# Side-chain swaps in a minibinder against a YbaK/EbsC family protein

The target was a YbaK/EbsC family protein from an unclassified member of Candidatus Bathyarchaeota; the sequence may represent one domain of it. The binding site spanned helices, strands and loops, mixing charged side chains with nonpolar patches.

Target sequence: MFNHSLESFLQSKGVKFKVLAFKGSTITVEDAVKQLKVPKERIIKSILFVDEKGLPVLAVVTGDHRVDEEKLAKACGAKKVRKARPKAVKNITGYEVGALPPLGHKKPIKTFIDPKVMKYETVFGGGGAINKLLEIDPQDLKRLTNATIATISMK

Starting binder, 91 residues: MSIKEIEKEVISLFYELFNALAERFEVLDVKVEVDEKNEKIYATVLVFDKELNRERNAYYEYDLKKDPNGDFKRRYGYLENSNGELEEVDF

All structures and binding effects described here were calculated, and none was measured. Every swap was made in the binder, and each mutant was built on and compared with the current lead, the best design up to that point.

## 1. Glu16→Arg and Glu51→Ile

Glu16, in the binder's first helix, lay against the target's Arg85 and Pro86 and hydrogen-bonded to the Lys87 backbone. Glu51, in a loop, touched the target's Gly24 and hydrogen-bonded to Ser25.

The mutant came out far behind in the prediction and was discarded. It could not be placed reliably on the target. Arginine may have been repelled by the basic residues nearby, and isoleucine's side chain cannot hydrogen-bond, but either swap could have been responsible.

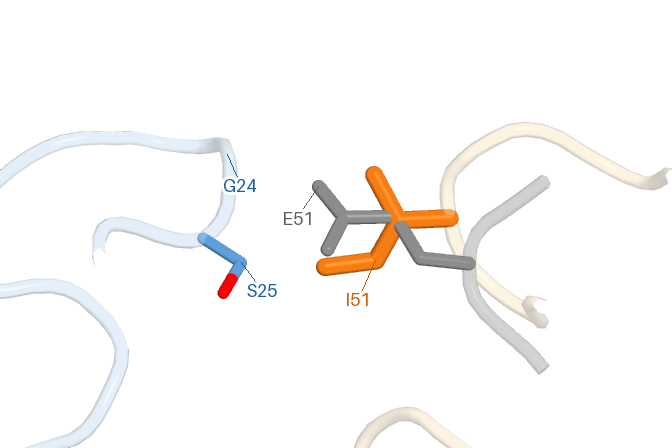
Glu51→Ile beside the target's Gly24 and Ser25, with the old side chain gray, the new one orange and target residues blue. Here and below, any dashes link polar atoms that lie close in one sampled model; some don't hold up in repeat predictions, and the text doesn't count them.

## 2. Tyr76→Arg

Tyr76, on the binder's fourth strand, rested against the target's Arg66.

Predicted binding was improved, and this mutant became the current lead. Arg76 kept the contact despite bringing like charges together, while binder Glu16 lost its packing with Arg85 and binder Glu87 its hydrogen bond to Thr28. Arginines can stack their flat ends, but these contacts did not explain the gain.

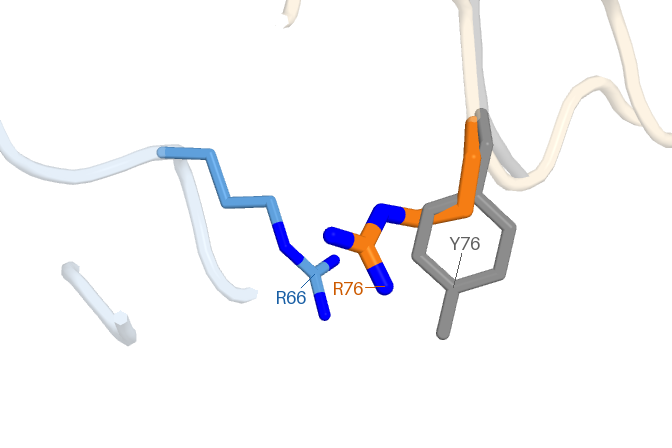
Tyr76→Arg beside the target's Arg66.

## 3. Ala20→Ile and Asp71→Gln

Ala20, in the first helix, grazed the target's Pro86, Glu96 and Val97. Asp71, in a loop, formed salt bridges with the target's Arg82 and Arg85.

The calculation strongly disfavored the pair, which was dropped. No dependable binding arrangement emerged. Isoleucine may have crowded the helix face, and neutral glutamine could not form salt bridges; the two effects were not separable.

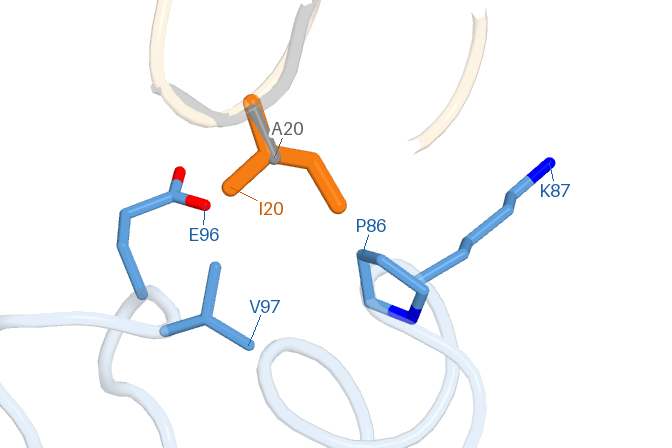
Ala20→Ile, laid onto the earlier design's pose, with the target's Pro86, Lys87, Glu96 and Val97.

## 4. Arg75→Lys

Arg75, on the fourth strand, made only glancing contact with the target's Glu69.

Predicted binding was essentially unchanged, so arginine stayed. Lys75 had no persistent contact with the target. Presumably little was at stake in exchanging one positive side chain for another at so loose a contact.

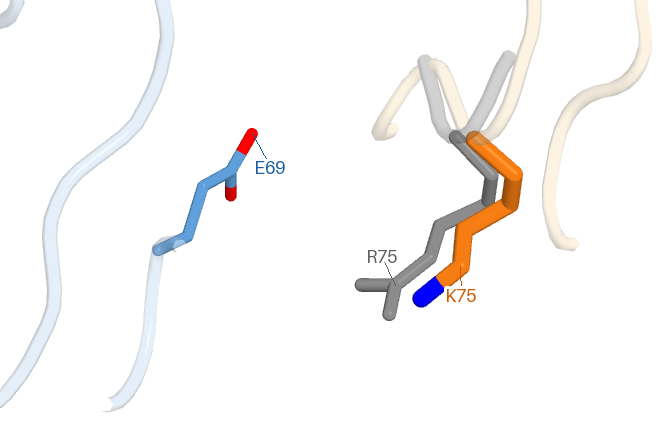
Arg75→Lys with the target's Glu69.

## 5. Pro68→Glu and Asn69→Leu

Both positions lay in a binder loop. Pro68 brushed the target's Lys80, and Asn69 lightly touched its Asp51, Glu52 and Arg82.

This mutant came out ahead in the prediction, and both swaps were carried forward. Glu68 formed a salt bridge with Lys80, while Leu69 settled against the target's Glu52, Lys53 and Gly54. Leucine can cover backbone and the nonpolar stems of charged side chains, so either new contact might have helped.

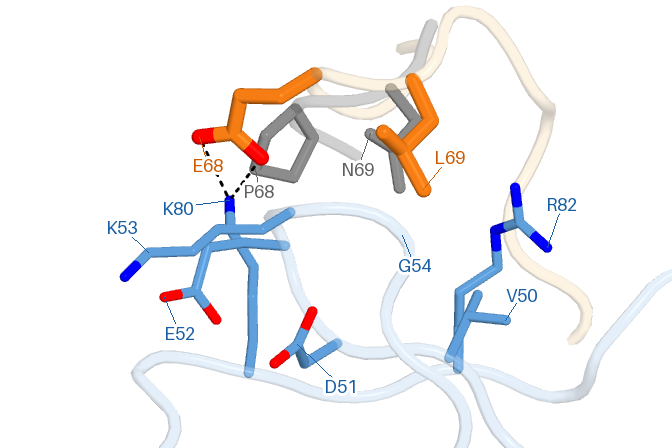
Pro68→Glu and Asn69→Leu with the target's Val50 through Gly54, Lys80 and Arg82.

## 6. Arg76→Gln and Phe91→Leu

Arg76 lay against the target's Arg66. Phe91, the binder's last residue, covered the target's Ile27 and Thr28.

Predicted binding was sharply reduced, and neither swap was kept. Gln76 scarcely reached Arg66, and Leu91 retained Ile27 but lost Thr28. Binder Glu88 gained packing against Arg66, while binder Glu87 lost a hydrogen bond to the Glu30 backbone. Both replacements were smaller and probably covered less surface, though neither could be blamed alone.

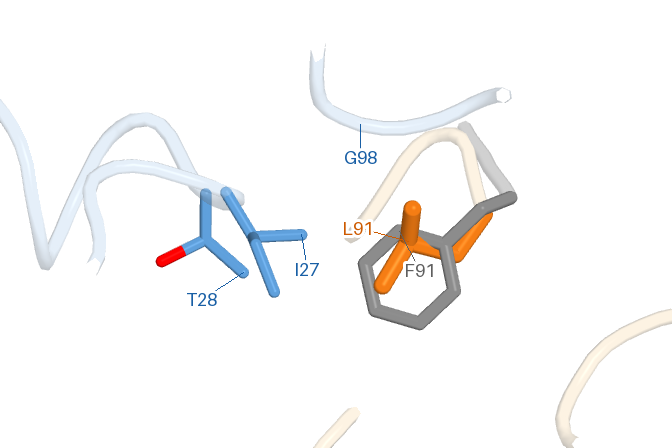
Phe91→Leu with the target's Ile27, Thr28 and Gly98.

## 7. Arg24→Thr

From the first helix, Arg24 hydrogen-bonded to the target's Ser25, lay along Ile27 and formed a salt bridge with Asp31.

The swap was predicted to impair binding and was rejected. Thr24 merely grazed the target's Ile130, and binder Glu51 lost its hydrogen bond to the Ser25 backbone. Binder Phe25 and Arg56 picked up Ile27 and Asp31, respectively, but apparently could not replace a side chain that combined reach, charge and hydrogen bonding.

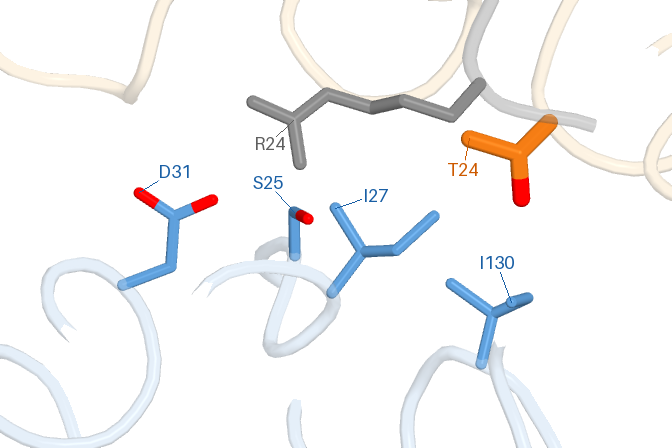
Arg24→Thr with the target's Ser25, Ile27, Asp31 and Ile130.

## 8. Glu68→Ala

In the current lead, loop residue Glu68 formed a salt bridge with the target's Lys80.

The calculation rated the mutant about level, and Glu68 was retained. Ala68 lost the bridge and only skimmed the target's Glu52. Surface salt bridges often contribute little because water competes for both charges. This result suggested that Leu69 had supplied more of the gain in mutant 5.

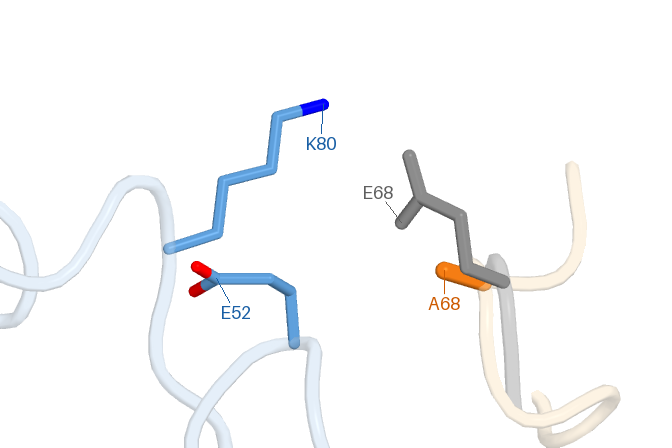
Glu68→Ala with the target's Glu52 and Lys80.

## 9. Lys73→Ser

Lys73, in a binder loop, formed a salt bridge with the target's Glu69 and leaned against its Arg82.

The calculation favored serine, making this mutant the current lead. Ser73 gave up the bridge but still touched Arg82. Binder Arg74 gained contact with the target's Lys83, and binder Arg75 hydrogen-bonded to the Val81 backbone, although binder Asp90 lost its hydrogen bond and salt bridge to Lys83. A small, neutral residue may have eased repulsion near Arg82 and let the neighboring chain settle closer.

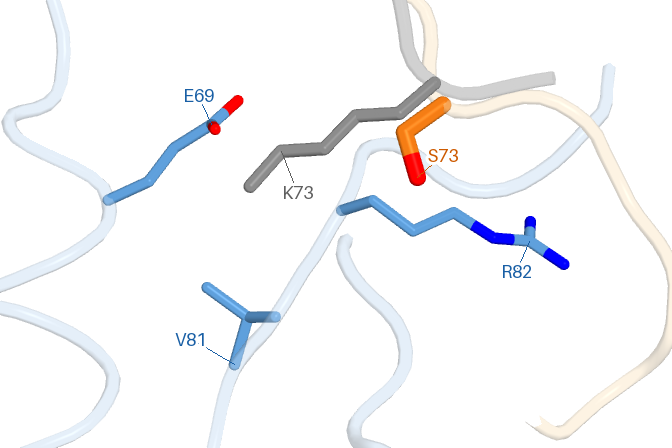
Lys73→Ser with the target's Glu69, Val81 and Arg82.

## 10. Leu69→Asp

The binder's Leu69 rested on the target loop at Lys53 and Gly54.

The mutant fell far behind in the prediction, so leucine stayed. Asp69 left that loop and formed a salt bridge with the target's Arg82, while binder Asp71 lost both its bridge and its packing there. The new acid apparently competed for an existing partner and sacrificed nonpolar contact. Together with the earlier asparagine, it suggested that short polar side chains suited this position less well than leucine.

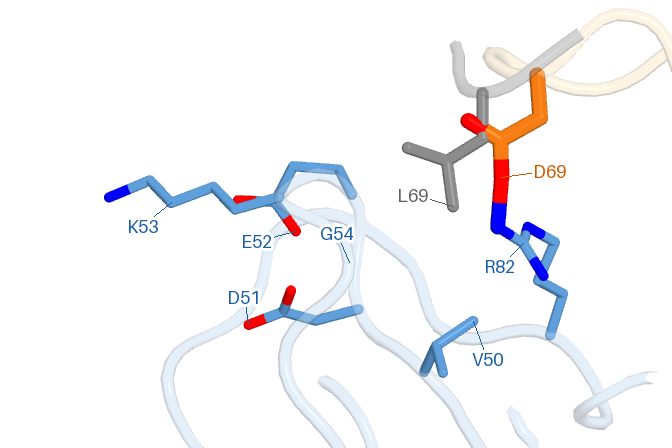
Leu69→Asp with the target's Val50 through Gly54 and Arg82.

## 11. Asn38→Lys and Asp71→Glu

Asn38, in a binder loop, had no lasting target contact. Asp71 touched the target's Arg82 and formed salt bridges with it and Arg85.

The pair made no appreciable difference to predicted binding and was not adopted. Lys38 also stayed clear of the target. Glu71 touched both arginines but bridged only to Arg85, and binder Leu69 lost contact with Gly54. Keeping the negative charge may have been sufficient.

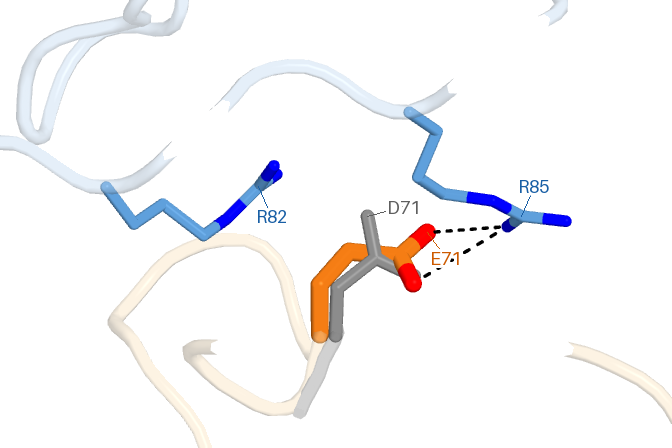
Asp71→Glu, from the double mutant, with the target's Arg82 and Arg85.

## 12. Asp71→Glu

Here Asp71, the salt-bridge partner of the target's Arg82 and Arg85, was swapped alone.

Predicted binding held about steady, and aspartate remained. Glu71 again lay against Arg82 and bridged to Arg85. The longer acid was therefore tolerated without help from Lys38, suggesting some freedom in side-chain length.

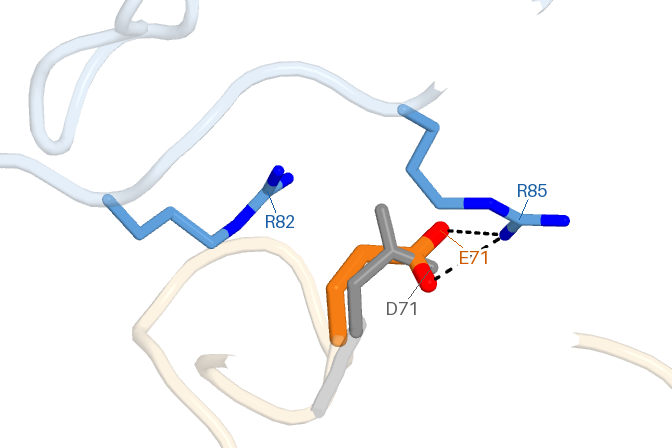
Asp71→Glu with the target's Arg82 and Arg85.

## 13. Val10→Ile

Val10 sat in the first helix without consistently touching the target.

The calculation had no clear preference, and the current lead stood. Ile10 was likewise outside the interface, although binder Arg74 lost contact with the target's Lys83. The helix apparently accommodated the extra carbon.

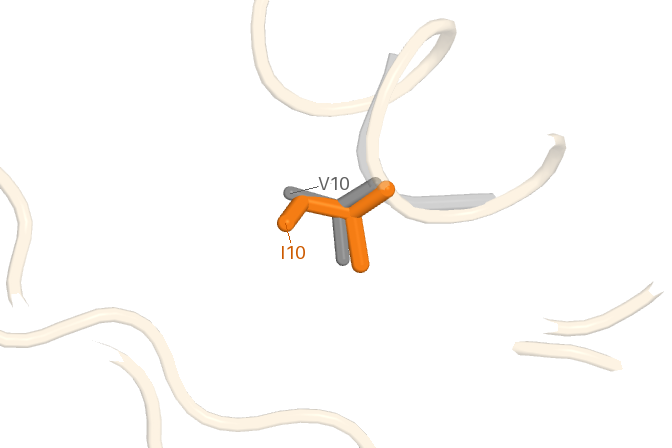
Val10→Ile, with no target residue close enough to be drawn.

## 14. Val47→Ile

Val47, on the binder's second strand, made no sustained contact with the target.

Predicted binding stayed much the same, and valine was kept. Ile47 did not engage the target either. Both residues are branched and well suited to strands, which probably made the exchange harmless.

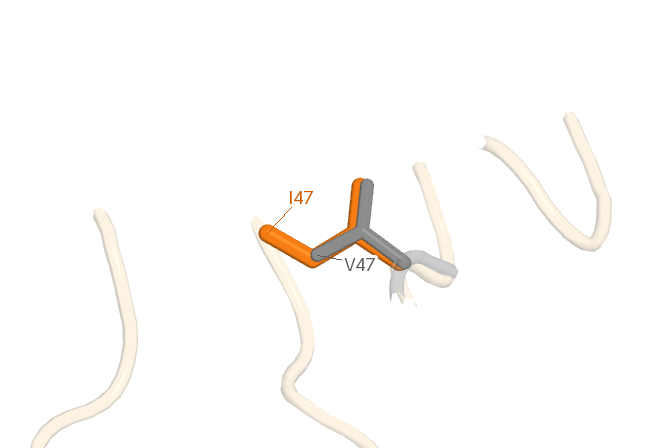
Val47→Ile, with no target residue near enough to appear.

## 15. Asp71→Arg

Asp71 still paired its negative charge with the target's Arg82 and Arg85.

This swap was predicted to impair binding severely and was set aside. Arg71 touched Arg85, but both salt bridges vanished. Binder Asp67 also lost its bridge to Arg82, and binder Arg75 lost its hydrogen bond to Val81 and sat close to Arg82's like charge. Since glutamate had been tolerated, charge reversal was the likely cause.

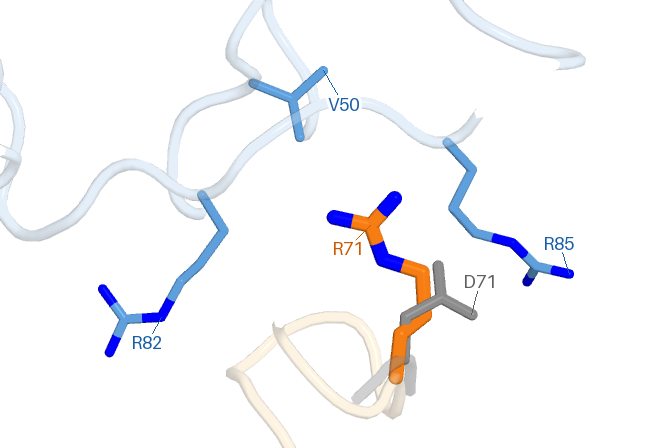
Asp71→Arg with the target's Val50, Arg82 and Arg85.

## The final design and what the target favors

The best design was mutant 9, carrying Pro68→Glu, Asn69→Leu, Lys73→Ser and Tyr76→Arg. It came out far ahead of the starting binder in the prediction, with a confidently modelled interface.

Final binder: MSIKEIEKEVISLFYELFNALAERFEVLDVKVEVDEKNEKIYATVLVFDKELNRERNAYYEYDLKKDELGDFSRRRGYLENSNGELEEVDF

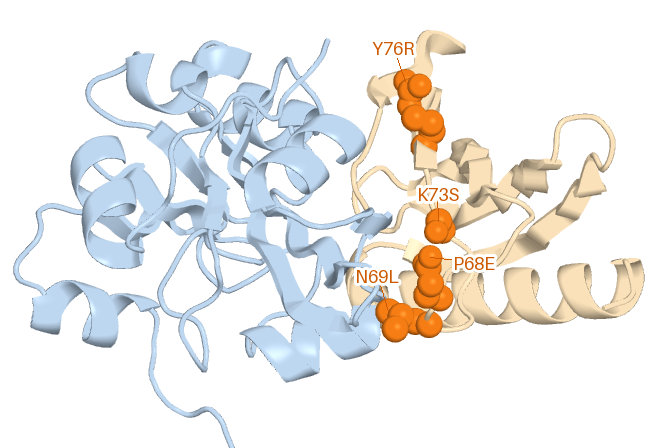
The final complex, with the target pale blue, the binder pale orange and side chains that differ from the start shown as orange spheres.

The predictions favored an acid, aspartate or glutamate, at binder position 71, facing the target's Arg82 and Arg85. Nearby they favored nonpolar leucine at 69, against Lys53 and Gly54, and small, neutral serine at 73. Position 24 did better with a long, positive arginine reaching Ser25, Ile27 and Asp31. Arginine was also preferred over tyrosine at 76, for unclear reasons.

Binder Glu16, Ala20, Glu51 and Phe91 were changed only in disfavored pairs, so keeping them was prudent but their individual importance remained unresolved. The modelled interface also drew on untested binder residues: Leu17, Leu21 and Phe25 for nonpolar contact, and Asp67, Glu88 and Asp90 for salt bridges to the target's Arg82, Arg66 and Lys45, respectively. The swaps tried at 10, 38, 47 and 75, and alanine at 68, mattered little.

The calculations argued against arginine at 71, a competing acid at 69 and a short side chain at 24. They favored salt bridges selectively, rewarding those that fitted alongside the neighboring contacts.